# Mutating a minibinder against a Gp49 family protein

The target is a Gp49 family protein from Pseudomonadota.

Target sequence: MLNDQAVEQEIQEKGLTAPRVTVDHIFSMMNRVSFFFSQPAGTTSTFCHAYLDQKFYLATGHSACVSPENFDAELGRTIAERNVREQVSKRLWELEGYRLYAQLNGEKPIT

Starting binder, 93 residues: EETEEEEEEEEEERREIDRLLKKLEKYLERSKGSGSAALVELVAEYYYFSIMSKKSKTREHLERLAEAMRRVAKEFGSKFARRAYRFLKRELQ

Every structure and binding change here is a computational prediction, not an experimental observation.

## Helices 2 and 4 of the binder

Following L42N+R83F in round 1, the binder is predicted to bind more weakly. In the parent sequence, L42 on helix 2 lies against target T78 and R82, while R83 on helix 4 rests on target V23 and F27 and forms a salt bridge with target D24. The mutant cannot be placed reliably. Asparagine offers less nonpolar surface and phenylalanine has no charge, so either could be responsible.

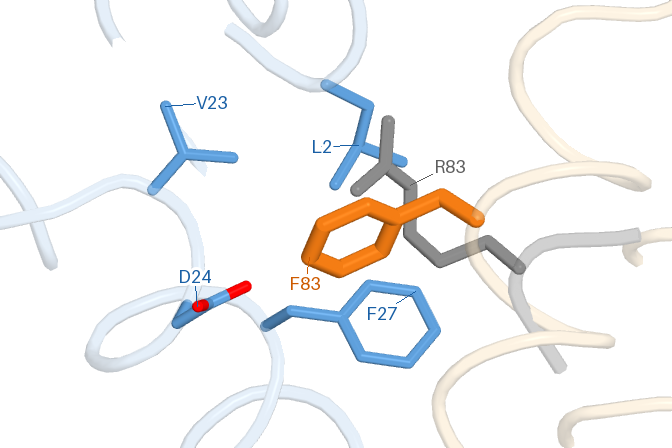
R83F beside target V23, D24 and F27, with the old side chain gray, the new one orange and target residues blue. Dashes in these pictures mark polar contacts in a single prediction; some don't hold up in repeat predictions, and the text doesn't count them.

In round 2, the modeled complex suggests that S53T+F80V loosens binding relative to the parent sequence. Binder S53 only grazes target N31, V33 and S34, but F80 sits against the ring of target F27. No dependable pose emerges. Valine is probably too short to replace that aromatic contact, though threonine's extra methyl could also matter.

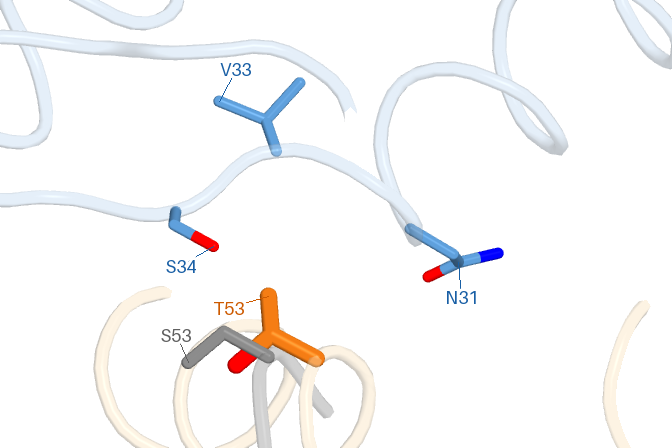
S53T near target N31, V33 and S34.

When introduced in round 3, L42I+Y48A impairs predicted binding. Binder Y48 covers target F27 and N31 and hydrogen-bonds to N31, and alanine has neither the ring nor the hydroxyl for that job. L42I looks milder, although a β-branched residue is less comfortable in a helix. The mutant's placement is uncertain, so I can't separate the two.

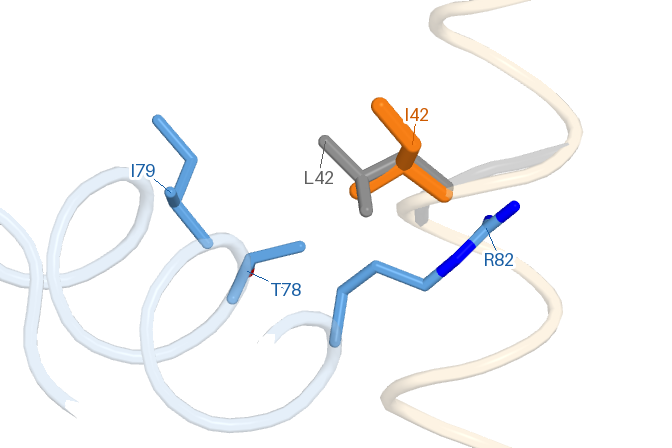
L42I laid onto the parent's pose, with target T78, I79 and R82.

## The aromatic stretch of helix 2 and its surroundings

Round 4 brings V43A+F49H, which appears to impair binding in the model. Binder V43 hardly reaches target T78, whereas F49 nestles against target M30, F35 and R85. Histidine keeps a ring but makes it smaller and more polar, plausibly a poor match for methionine and phenylalanine. There is no trustworthy mutant pose to check this against.

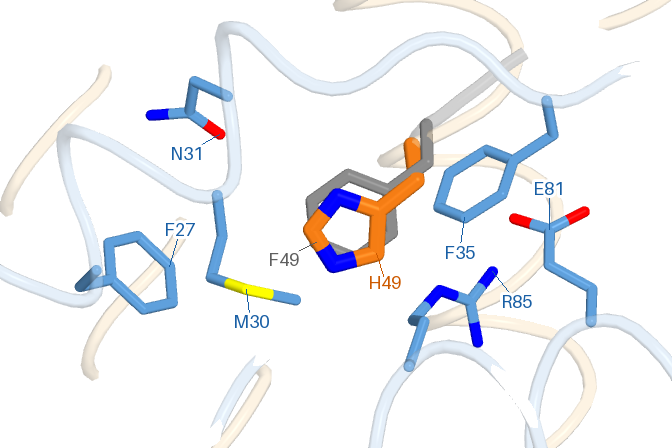
F49H among target M30, F35 and R85.

With E41D+Y47F in round 5, binding is again expected to be weaker. Binder E41 only brushes target R82, and Y47 hydrogen-bonds to target E74. Phenylalanine lacks the donating hydroxyl, and aspartate is a poorer helix former than glutamate. Either might explain why the model no longer settles on a binding mode.

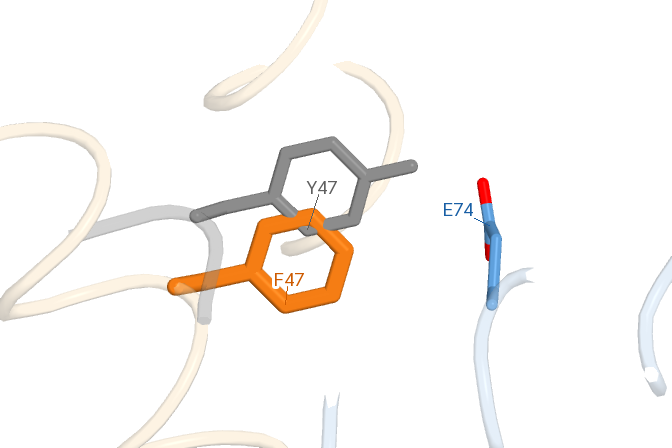
Y47F next to target E74.

Modeling in round 6 suggests that Y47N+A84N loosens binding. Asparagine can donate a hydrogen bond, but from position 47 it probably cannot reach target E74 as tyrosine does. Binder A84, on the fringe of target F27, also becomes larger and polar. The complex is too uncertain to show which matters more.

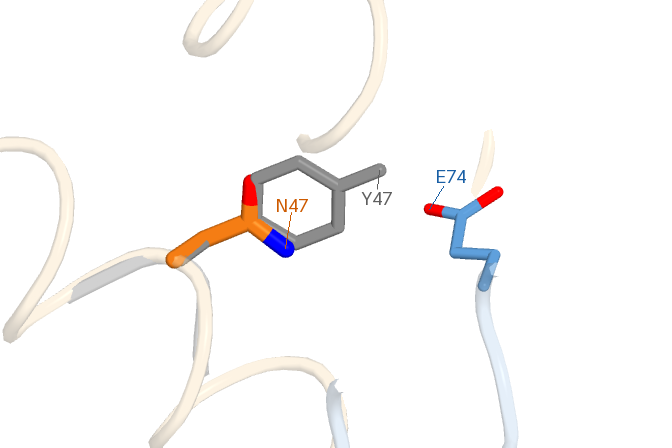
Y47N overlaid on the parent's pose, beside target E74.

Introducing S53N+R90P in round 7 impairs computed binding, and no convincing pose remains. Both original residues make only glancing contact, S53 with target N31, V33 and S34, and R90 with target D24, so lost contacts explain little. Proline lacks a backbone NH and may distort the end of helix 4.

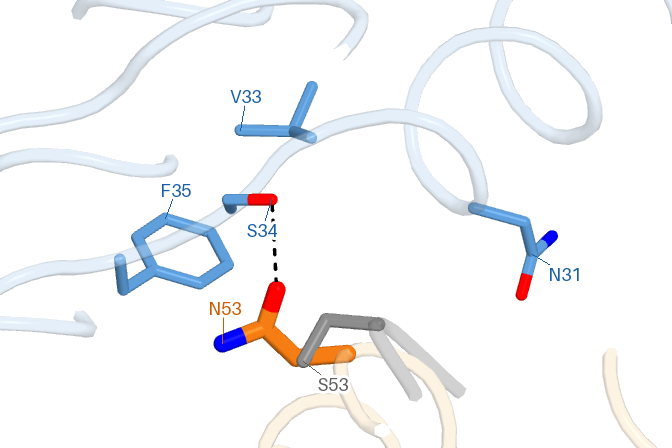
S53N with target N31, V33, S34 and F35.

In round 8, Y46W+F87Y appears to leave predicted binding about the same. Binder Y46 lies across target R77, T78 and E81. W46 instead rests on T78 and R85, with a hydrogen bond to R85 involving backbone. Y87 keeps the contacts F87 makes with target F27, S28 and N31.

The pose shifts, too. Binder F49, S53 and K55 pick up target F27, F35 and Q54, respectively, while L42 leaves target T78 and R82, and E45 loses its salt bridge to target R85. The gains and losses may simply cancel. The starting design remains the parent sequence.

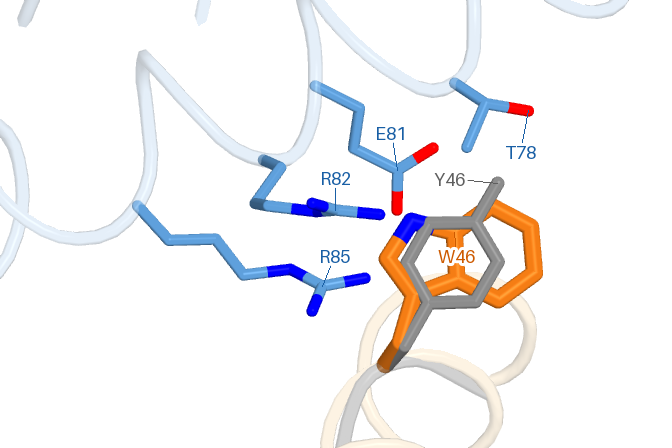
Y46W with the old binder laid onto the new pose, near target T78, E81, R82 and R85.

## Charged positions across the interface

Following E45R+R83Y in round 9, the binder is predicted to hold the target more weakly. Binder E45 pairs with target R82 and R85, so arginine here puts like charges together. Tyrosine at 83 also gives up the charge that pairs with target D24. Both are reasonable suspects, but the mutant has no reliable placement.

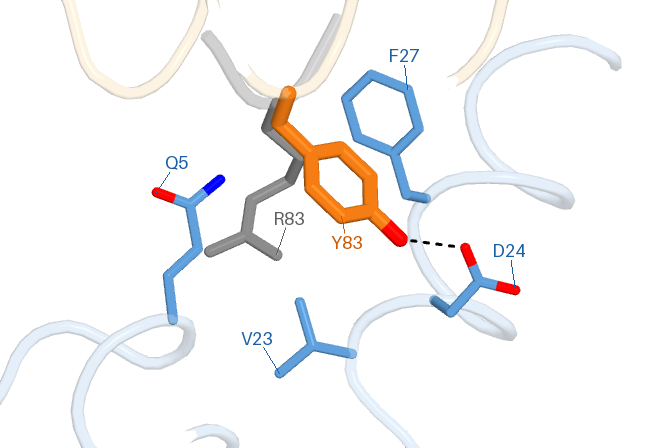
R83Y near target Q5, V23, D24 and F27.

The modeled complex in round 10 suggests that Y46A+S50R tightens binding. A46 only skims target T78, E81 and R85, giving up the tyrosine's packing. But where S50 scarcely reaches target E81, R50 forms salt bridges with target E74 and E81 and hydrogen-bonds to target T78.

Arginine's long chain and broad guanidinium group suit a pair of carboxylates. Positions 46 and 50 are a helical turn apart, so alanine may also clear room for it, though neither mutation is tested alone. Both carry forward into the new parent sequence.

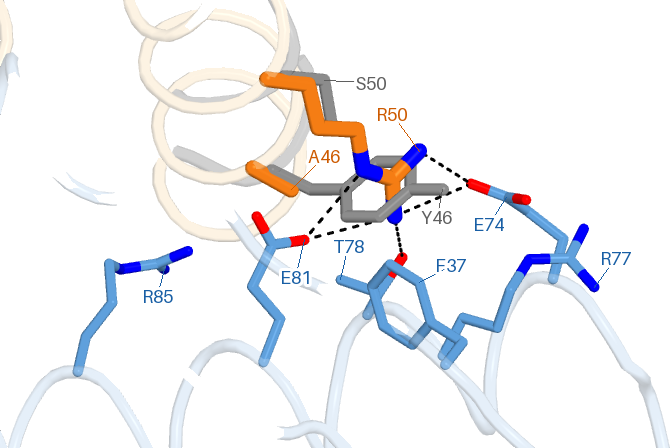
Y46A+S50R facing target E74, R77, T78, E81 and R85.

Introduced into this new parent in round 11, R50K+R83H severely impairs predicted binding. K50 holds no steady contact with the target, despite keeping the positive charge. H83 still touches target F27, but loses target V23 and trades the salt bridge with target D24 for a hydrogen bond. Binder F87 also slips off target N31.

New contacts, binder L42 with target I79 and salt bridges from binder E45 and R90 to target R82 and D24, respectively, do not compensate. My inference is that arginine's reach and shape matter at one or both mutated positions.

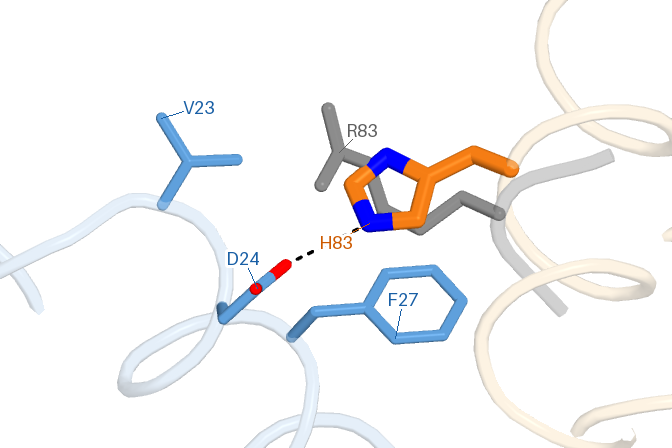
R83H beside target V23, D24 and F27.

In round 12, L42E+M52R appears to improve binding in the model. E42 exchanges leucine's packing on target T78 and R82 for a salt bridge with R82, a natural use of that positive charge. R52 rests on target N31 just as methionine does, so the contacts show no clear advantage there.

Elsewhere, binder F49 gains target F27, and binder F87 gains target D24 while losing N31. The salt bridge is a tempting explanation, but it isn't isolated. Both mutations join the parent sequence.

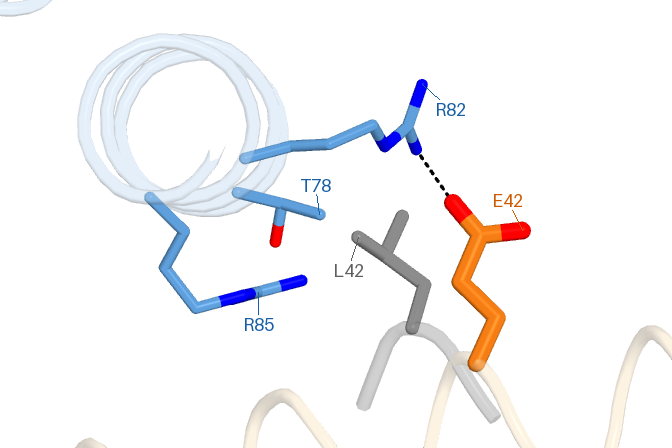
L42E near target T78, R82 and R85.

After E42D+F49L in round 13, predicted binding is weaker. D42 keeps the salt bridge to target R82 and packs against it, adding a salt bridge and a backbone-mediated hydrogen bond to target R85. L49 retains target M30, F35 and R85 but loses F27. Extra polar contacts are therefore no guarantee. The missing aromatic contact, or aspartate's poor fit in a helix, may outweigh them.

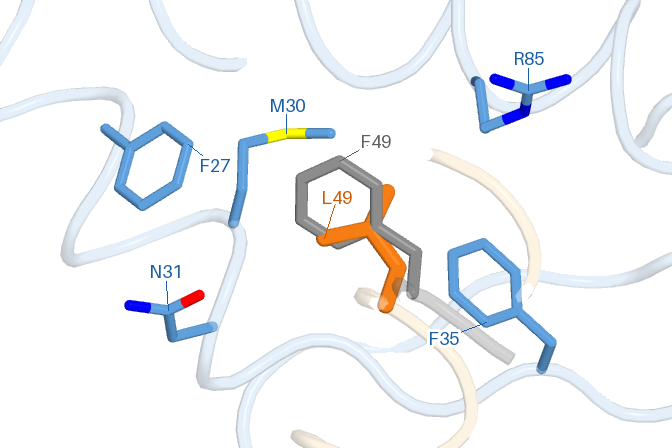
F49L among target F27, M30, F35 and R85.

The model suggests that R50S+F87V, in round 14, loosens binding drastically, leaving no credible pose. Serine cannot span target E74 and E81 as R50 does, and this time there is no tyrosine at binder position 46 to cover that surface. Valine likewise removes the ring that F87 lays against target D24, F27 and S28. Two separate patches are probably weakened at once.

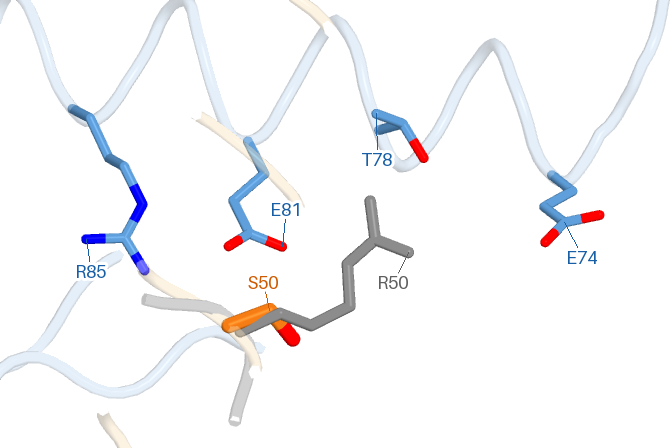
R50S facing target E74, T78, E81 and R85.

## Helix 2, the adjoining loop and their neighbors

When introduced in round 15, F49I+R86M greatly impairs computed binding. Binder F49 now touches target F27, M30, F35 and R85, and binder R86 forms a salt bridge with target D24. Methionine cannot make that ion pair, and isoleucine is hydrophobic but not flat. The mutant's position is unresolved, although the result fits a preference for phenylalanine over histidine, leucine and isoleucine at 49.

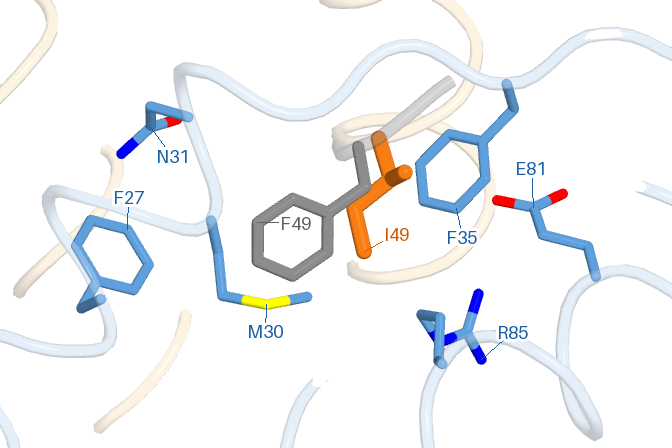
F49I with target F27, M30, F35 and R85.

In round 16, R52E+K55N appears to cost a great deal of predicted affinity. Binder R52 leans on target N31, and K55, in the loop after helix 2, leans on target Q54. Both replacements are shorter, and together they make this region more negative. Neither target partner is charged and the mutant cannot be docked with confidence, so the contacts don't readily explain so large a drop.

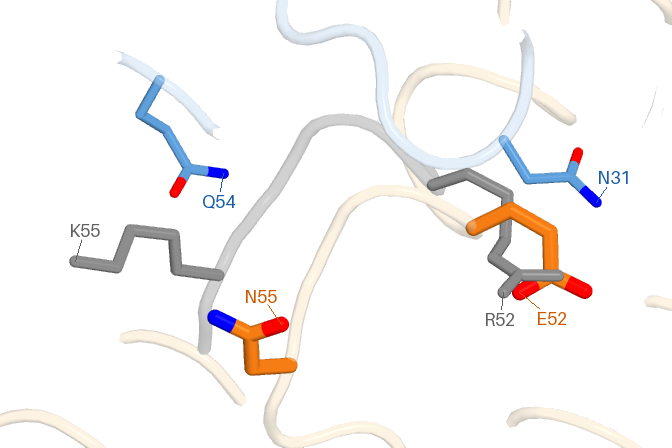
R52E+K55N near target N31 and Q54.

Following Y48S+K55T in round 17, the binder is expected to bind far more weakly. Serine keeps a hydroxyl but holds it close to the backbone, probably unable to replace Y48's hydrogen bond to target N31 or its cover of target F27. Threonine also shortens the side chain facing target Q54. No well-defined complex is available to separate these effects.

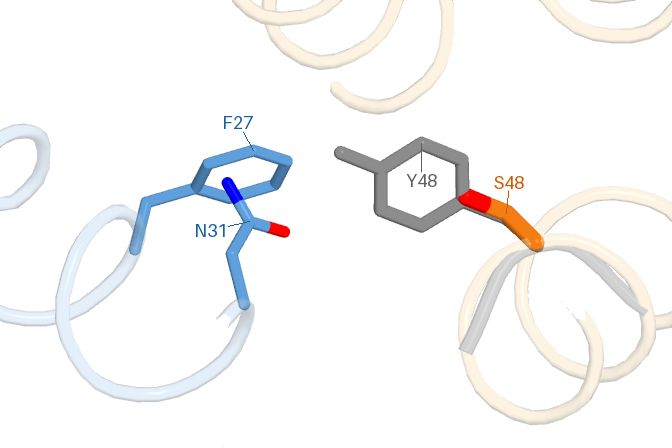
Y48S placed on the parent's pose, with target F27 and N31.

Modeling in round 18 suggests that Y48K+R86W loosens binding sharply, again without a reliable pose. Lysine has length but no aromatic face for target F27 and N31, and tryptophan cannot keep binder R86's salt bridge with target D24. Alanine, serine and lysine at 48 all accompany predicted losses, which points toward the tyrosine, though each comes with a second mutation.

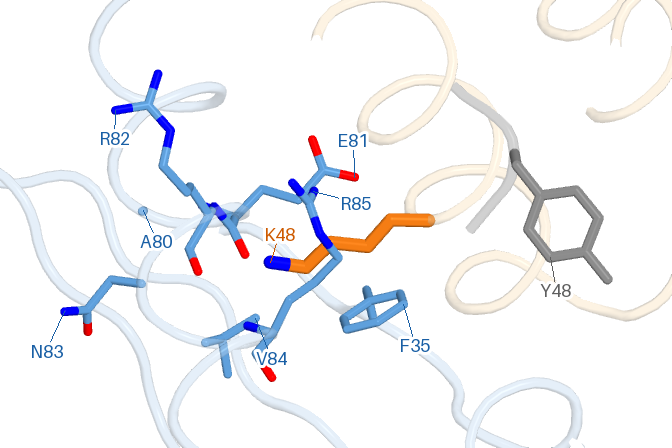
Y48K superimposed on the parent's pose, with target F35, E81, R82 and R85.

When introduced in round 19, K55R+H61Q improves predicted binding. R55 lies against target Q54 just as lysine does, and position 61, on binder helix 3, has no steady target contact before or after. The contacts don't explain the gain. A long, positive side chain at 55 would fit the earlier asparagine and threonine results, but Q61 could also be acting through the binder's fold. Both mutations are kept.

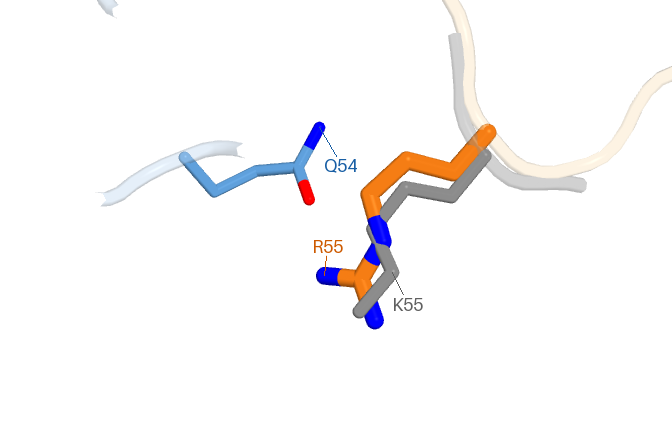
K55R beside target Q54.

## What the target wants from a binder

The best design is the round 19 sequence, carrying L42E+Y46A+S50R+M52R+K55R+H61Q. Its interface is modeled with confidence, and it is predicted to bind far better than the starting design.

Final sequence: EETEEEEEEEEEERREIDRLLKKLEKYLERSKGSGSAALVEEVAEAYYFRIRSKRSKTREQLERLAEAMRRVAKEFGSKFARRAYRFLKRELQ

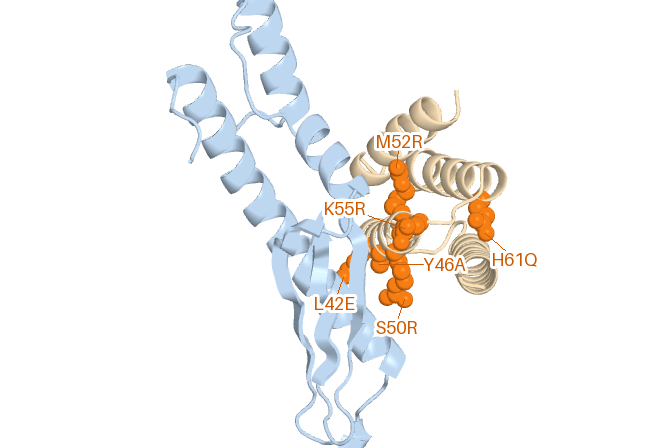
The whole final complex, with the target pale blue, the binder pale orange and side chains that differ from the start as orange spheres.

Since every round pairs two mutations, preferences at single positions are inferences. The predictions favor an aromatic core around target F27, built from binder Y48, F49, F80 and F87. Tyrosine at 48 also hydrogen-bonds to target N31, and phenylalanine at 49 extends to target M30, F35 and R85. At 87, a variant with tyrosine holds about level.

Around that core, they favor complementary charges. Binder E42 and E45 meet target R82 and R85, respectively, while binder R83 and R86 meet target D24. Arginine at 50, alongside a small residue at 46, bridges target E74 and E81. At the edge, long side chains at 52 and 55, both arginine here, rest on target N31 and Q54, and the small binder S53 sits against target S34 and F35.

The predictions argue against shrinking the core aromatics, removing or reversing the paired charges, and putting proline in helix 4. Conservative swaps also deserve caution, since variants with lysine at 50, aspartate at 42 or leucine at 49 are all predicted to bind more weakly than their parents.